# Shaping a minibinder for a YgjP-like metallopeptidase

Target, a YgjP-like metallopeptidase domain-containing protein from Rikenellaceae: METKLQHPLLGEIVLCQTRRARRISLSVRSTGGVRLSFPCNVPRARALAFLESKTDWVIRTRDRLAARAAAHPAPAPCDIEALRSAAKAELPTRVEELARLHGFRYGRVTIRASRTKWGCCTGDNNLSLSLFLMTLPPHLRDFVLLHELCHTVHHDHSPHFHALLDRLTGGNEKLLSRELRSYSIPAR

Starting binder, 68 residues: MSYIYRIEDFEVEIDDSSDVTLRGAGDRLSRRAIRRIARDFDVSLDEVKQAWDDNNGEPALILIEALR

Predicted starting complex, target first:
Amino acid sequence: METKLQHPLLGEIVLCQTRRARRISLSVRSTGGVRLSFPCNVPRARALAFLESKTDWVIRTRDRLAARAAAHPAPAPCDIEALRSAAKAELPTRVEELARLHGFRYGRVTIRASRTKWGCCTGDNNLSLSLFLMTLPPHLRDFVLLHELCHTVHHDHSPHFHALLDRLTGGNEKLLSRELRSYSIPAR
Amino acid sequence: MSYIYRIEDFEVEIDDSSDVTLRGAGDRLSRRAIRRIARDFDVSLDEVKQAWDDNNGEPALILIEALR
């Protein structure tokens, strides 16, 4: 399962060897945490060698995330239940409006307290939407909803997916994506 | 709706909480990959080379710089 390593430069590292991992994966959380995941067929020593080769990357990435947080302070603490109520009242209706307007068909809409994804679409075209979408400006909420609706037609990020989303946003997909990246789902 | 950029054996993912994940097996990019990054992010080769030099040749740092 998970184990912890104290690294002389990086501090605490969470190590996780798992069947689900296909490659060595090194993650830096927006809060500074570091995780190293690796497949069962990769020796721990090889995963640690990868980590050592990326020590400067971790340090610089932490620094960039800290600078970004300072430049874009998190909003005031959220009442999650108020956000959940607002999301359940507004998001399914807005999905239906956008789907009708643009001719999309979709399955179930579920509202969750996801802190890693604004939204996602399953292979069965069920939509999972984060209640934290309610912390975004309405036009970025719409952009996320359109993004997930486009996944009911294209289940990847191919040129076909991007062309569809760009057309639906009046040629503004890249601008909206960049603007959305300036927001983060609130951390714990 | 993570942002994911793939080049050679490397993948950089930035999720919606701004967590950054680097996946791969190697520790450097080829010159072809550097040219591909310049094209993909619409920056000059000199800008990619400068980001490389500024980041001690670390390919993941180059990708983070290009994403800013």

The binder's third strand pairs with target residues L26 to V28, while its third helix rests on a target helix bearing W57 and the basic K54, R60 and R64. Binder D16 meets the target loop around W118, and binder M1 nestles against target F143, V144, H147 and L180.

All structures and binding effects here are computed, and only experiments could confirm them. Each mutant carries binder edits and is compared with the parent, the best design so far.

## The paired strand and its neighbors

Q: What do L22→I, G24→F and R28→P do?

A: The modelled interface deteriorates. On the strand, I22 keeps its backbone hydrogen bond to target L26 but trades packing on K54 for L26 and F50. In the following loop, F24 reaches target I24 and F50, while position 28 stays uninvolved. These contacts do not explain the decline.

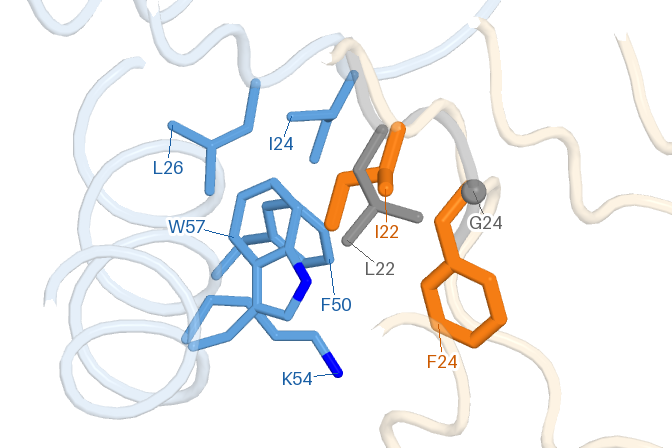
L22→I and G24→F near target L26, F50 and W57, with old side chains gray, new ones orange and target residues blue. Here and below, any dashes link polar atoms that lie close in one sampled model; the text counts only contacts that most of the models share.

Q: How does a mutant with T21→L, R23→K and L61→W fare?

A: By the model, it is far less likely to bind, and it has no reliable placement. In the parent, T21 hydrogen-bonds to target S27, binder R23 touches target S25, and L61 lies against target W57 and R60. Losing threonine's hydroxyl or adding tryptophan's bulk could be responsible.

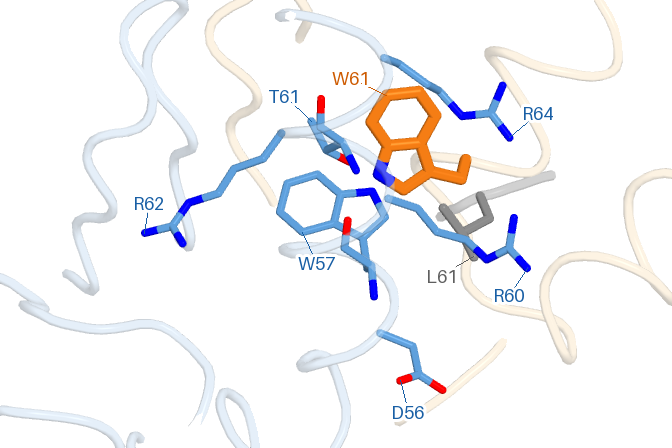
L61→W overlaid on the parent's pose, near target W57 and R60.

Q: What follows from D16→I, S17→R and V20→A?

A: The mutant underperforms badly in silico, leaving its position uncertain. The parent's loop residues D16 and S17 hydrogen-bond to target W118 and S30, respectively. V20 fits against target W57, T61 and L65, a patch alanine may be too small to fill.

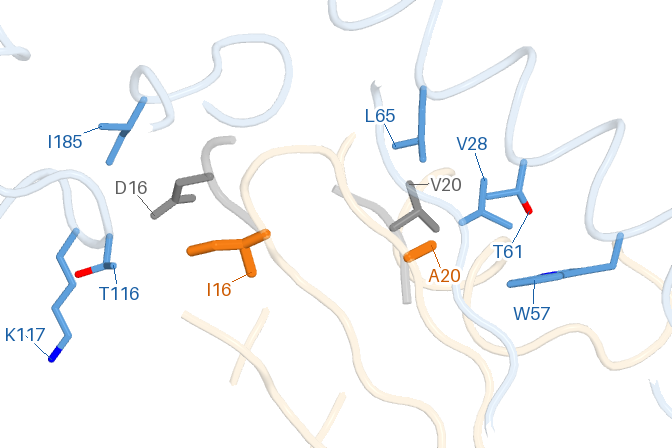
D16→I and V20→A with target W57, T61, K117 and I185.

Q: What about L22→Y with L61→D?

A: The modelled interface is about as good, and the parent stays. Y22 retains the strand pairing and adds contact with target F50. D61 replaces nonpolar packing with a hydrogen bond to target W57 and salt bridges to R60 and R64, plausibly an even exchange.

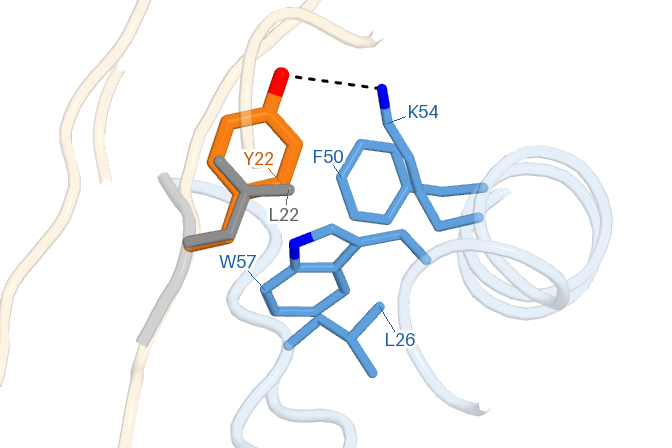
L22→Y beside target F50, K54 and W57.

Q: How do D16→T, N55→Q and A60→I compare?

A: Binding becomes less likely, by the model. T16 hydrogen-bonds to the target backbone from R115 to K117, and position 55 in the second helix still only grazes target R60. However, I60 loses steady contact with target W57, and binder D19 loses its salt bridge to target R29, which may outweigh the gains.

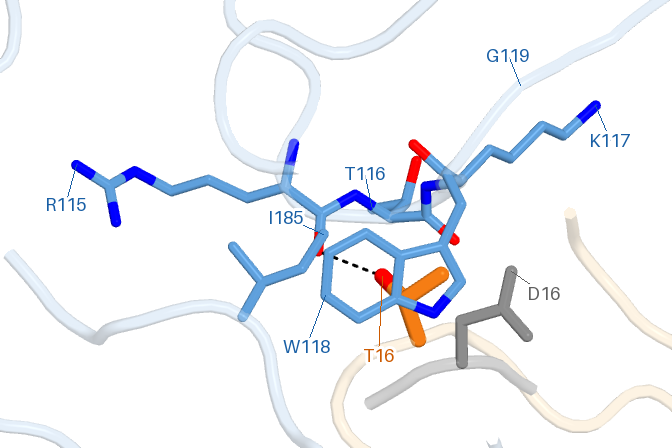
D16→T beside target R115, T116, K117 and W118.

## The helix facing target W57 and R64

Q: What happens with E11→D and L61→H?

A: The modelled interface deteriorates sharply, with no dependable arrangement. On the second strand, aspartate may be too short for E11's salt bridge to target R23. Histidine may also replace leucine poorly against target W57 and R60.

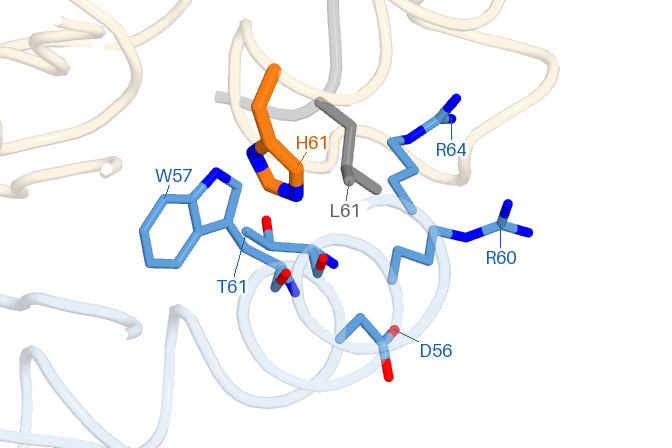
L61→H overlaid on the parent's pose, near target W57, R60 and R64.

Q: Where do A60→S, E65→R and R68→M lead?

A: This mutant outperforms in silico and becomes the parent. S60 touches target K54 as well as W57, while R65 gives up the salt bridge to target R64. At the binder's tip, an arginine close to that same positive residue becomes a neutral methionine lying against target R64, L65 and R68. No single edit can be credited.

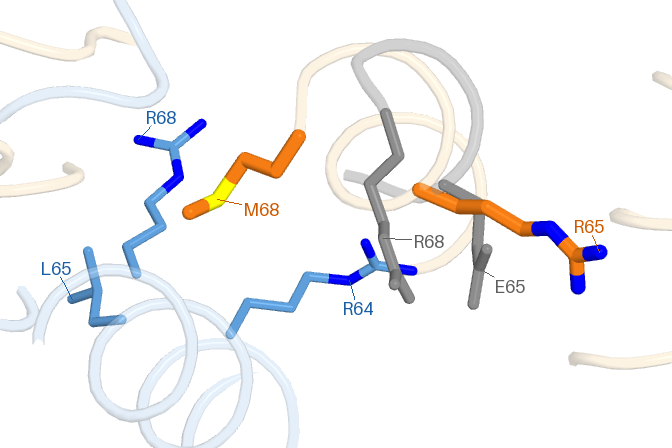
R68→M and E65→R facing target R64, L65 and R68.

Q: What do L22→I, I64→L and R65→E bring?

A: The modelled interface improves, and all three carry forward. I22 shifts packing from target F50 to L26. L64 extends beyond target W57 to R60 and R64, and E65 restores the salt bridge to R64. Since L22→I also appeared in an underperforming mutant, its companions seem to matter.

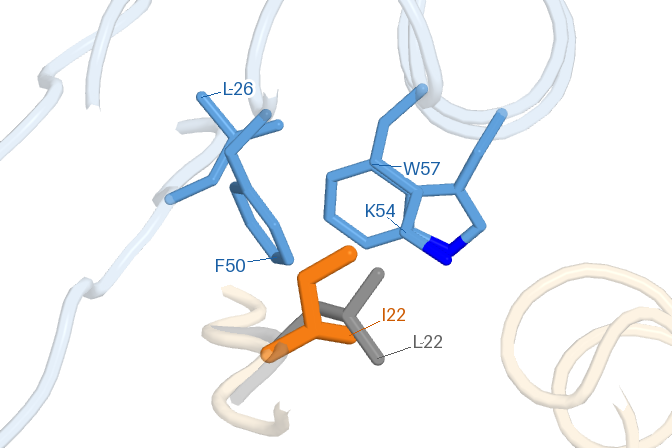
L22→I among target L26, F50, K54 and W57.

Q: What is the effect of F10→Q, E58→Q and L64→H?

A: The mutant is much less likely to bind, by the model. Loop residue Q58 keeps a hydrogen bond to target K54 but cannot form a salt bridge. H64 loses target W57 and R60, suggesting that leucine suits this surface better. F10, on the second strand, hardly meets the target, so its replacement might act through the binder's fold.

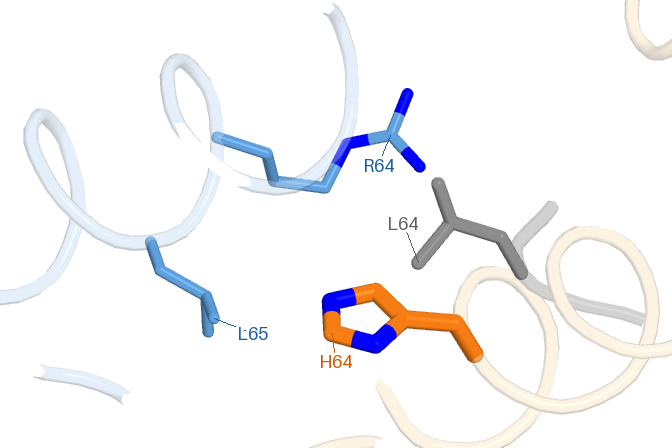
L64→H near target R64 and L65, with the parent overlaid on the mutant's pose.

## The chain ends and flanking contacts

Q: How do M1→K, D16→E and L61→V fare?

A: They underperform severely in silico, yielding no trustworthy complex. Lysine would bring charge into M1's largely nonpolar pocket, a plausible cost. The longer E16 might also disturb bonding to target W118, and the shorter V61 might lose target W57.

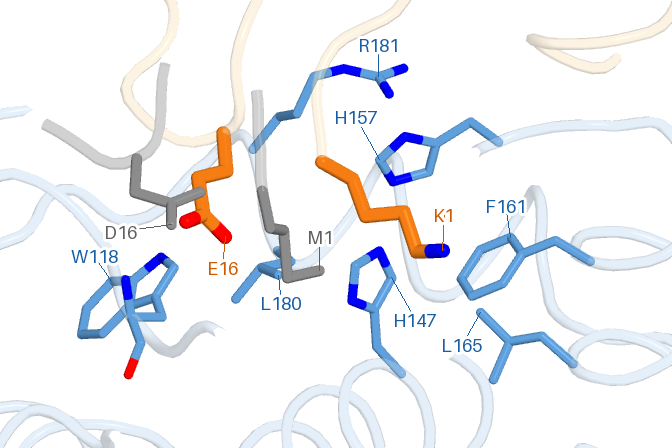
D16→E and M1→K overlaid on the parent's pose, near target W118, H147 and L180.

Q: What comes of E58→D, S60→A and M68→R?

A: Binding is about as likely, by the model, so the parent stands. D58 still pairs with target K54, and A60 touches target K54 and W57. Binder R68 puts positive charge beside target R64, whose salt bridge to E65 disappears, while binder E11 regains one with target R23.

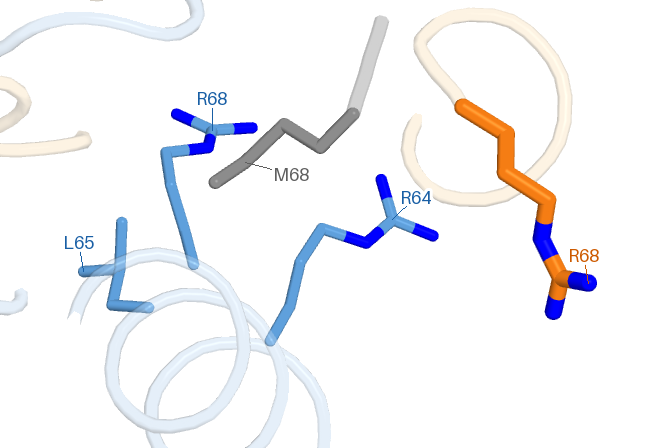
M68→R beside target R64, L65 and R68.

Q: And S18→N with E58→D?

A: The modelled interface deteriorates. N18, at the start of the third strand, keeps the hydrogen bond to target S184 and adds others to R181 and Y183. D58 holds its salt bridge. Backbone hydrogen bonds from binder D40 to target K174 and binder L64 to target R64 vanish, possibly outweighing those additions.

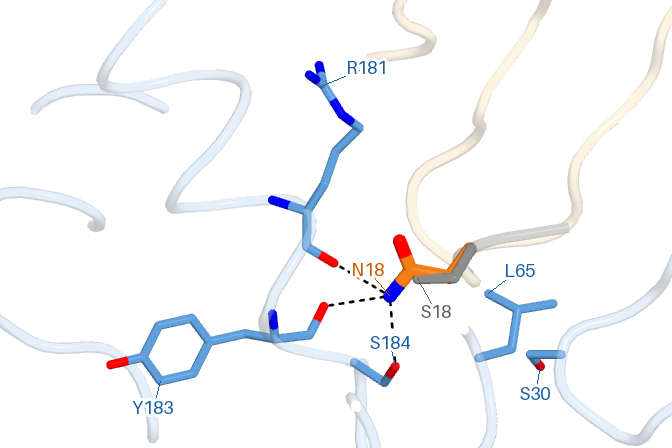
S18→N near target R181, Y183 and S184.

Q: What do E58→D and M68→R do by themselves?

A: The mutant roughly ties in silico and is not kept. Binder R68 again sits near target R64, and E65 loses its salt bridge. Because D58 is tolerated here, S18→N looks the likelier cause of the preceding decline.

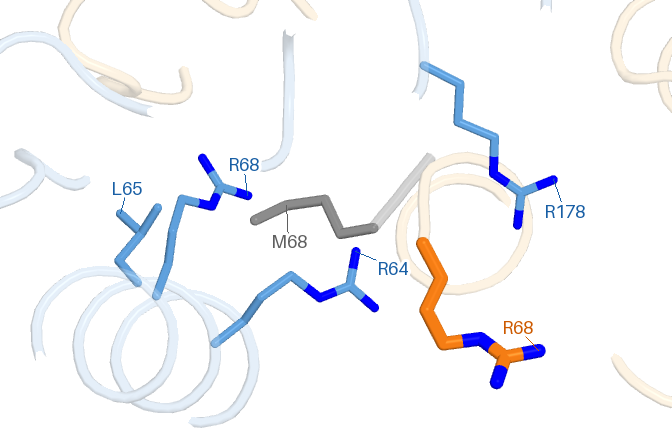
M68→R with target R64, L65, R68 and R178.

## The paired strand and the loop before it

Q: What results from T21→G, L61→I and M68→E?

A: By the model, binding is far less likely, and no clear placement emerges. Glycine removes the hydroxyl that meets target S27 and may loosen the strand. The other edits could disturb packing against target W57, R64 and L65.

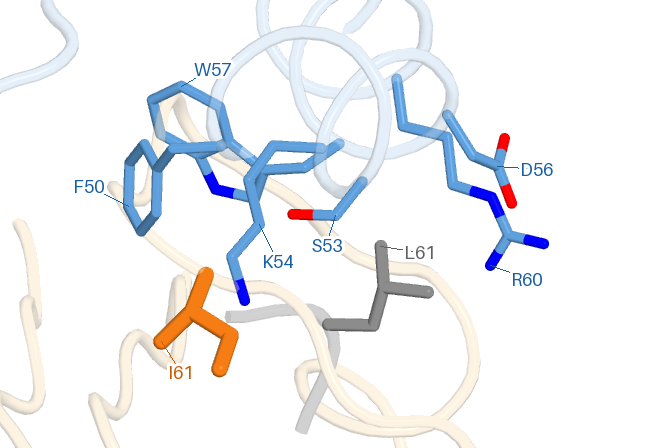
L61→I overlaid on the parent's pose, near target D56, W57 and R60.

Q: How about V20→T, T21→F and S60→M?

A: The mutant underperforms heavily in silico and cannot be placed reliably. T20 would bring a hydroxyl to valine's mostly nonpolar patch, F21 cannot make threonine's hydrogen bond to target S27, and M60 may crowd target W57.

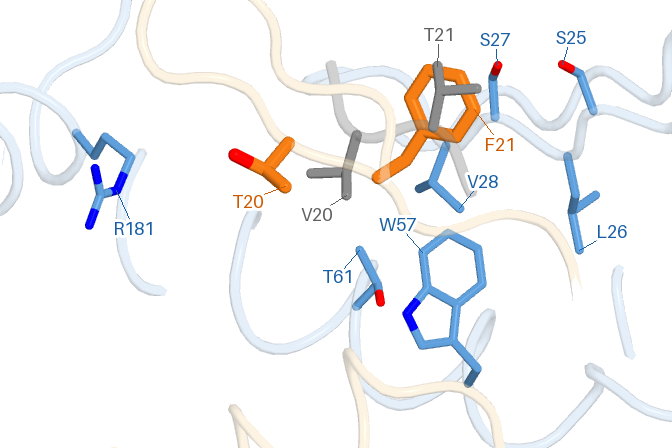
V20→T and T21→F overlaid on the parent's pose, near target S27, V28 and W57.

Q: What happens with D16→A and S17→N?

A: The modelled interface improves, and both edits are kept. A16 loses the side-chain hydrogen bond to target W118 but pairs its backbone with T116 as well as I185. N17 keeps its bond to target S30 and adds contact with I185. Binder M1 gains backbone hydrogen bonds to target W118 and E148, perhaps because the smaller alanine leaves room.

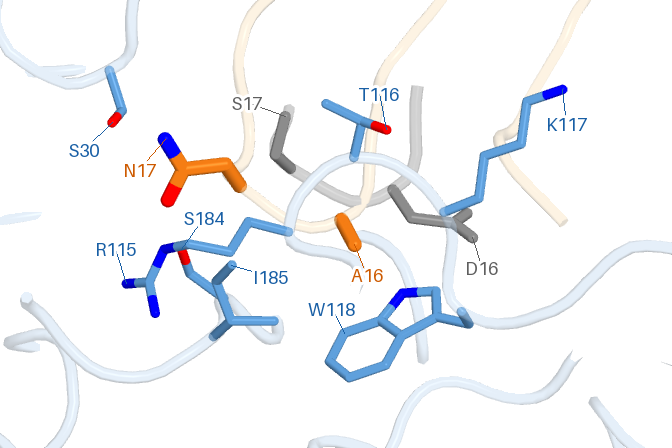
D16→A and S17→N among target S30, T116, W118 and I185.

## The whole interface

The best design overall combines D16→A, S17→N, L22→I, A60→S, I64→L and R68→M. It far outperforms the start in silico, with a confidently predicted interface.

Its sequence: MSYIYRIEDFEVEIDANSDVTIRGAGDRLSRRAIRRIARDFDVSLDEVKQAWDDNNGEPSLILLEALM

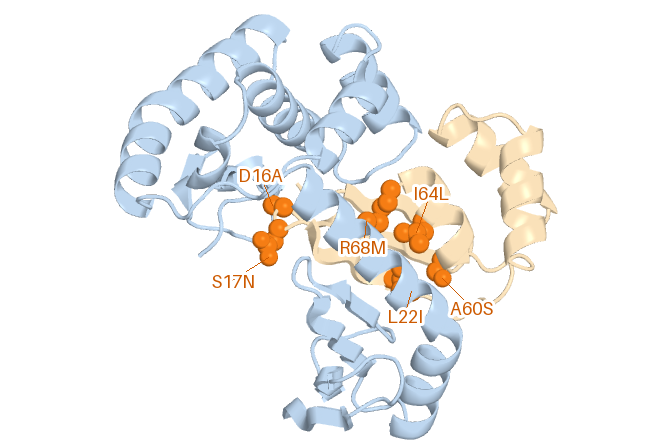
The final complex, with the target pale blue, the binder pale orange and side chains that differ from the start as orange spheres.

The predictions favor a paired strand with valine at 20 against target W57, T61 and L65, threonine at 21 facing target S27, and a hydrophobic residue at 22. Nearby, they favor methionine at 1, serine at 18, and alanine at 16 together with asparagine at 17.

Around the third helix, they favor a small residue at 60, leucines at 61 and 64 over target W57, and acids at 58 and 65 for target K54 and R64. Aspartate at 61 is tolerated alongside Y22, and position 68 accepts methionine or arginine.

The predictions discourage charge at 1, isoleucine or glutamate at 16, a smaller or polar residue at 20, loss of the hydroxyl at 21, bulk at 60 and histidine at 64. Because every mutant combines edits, each preference remains an inference.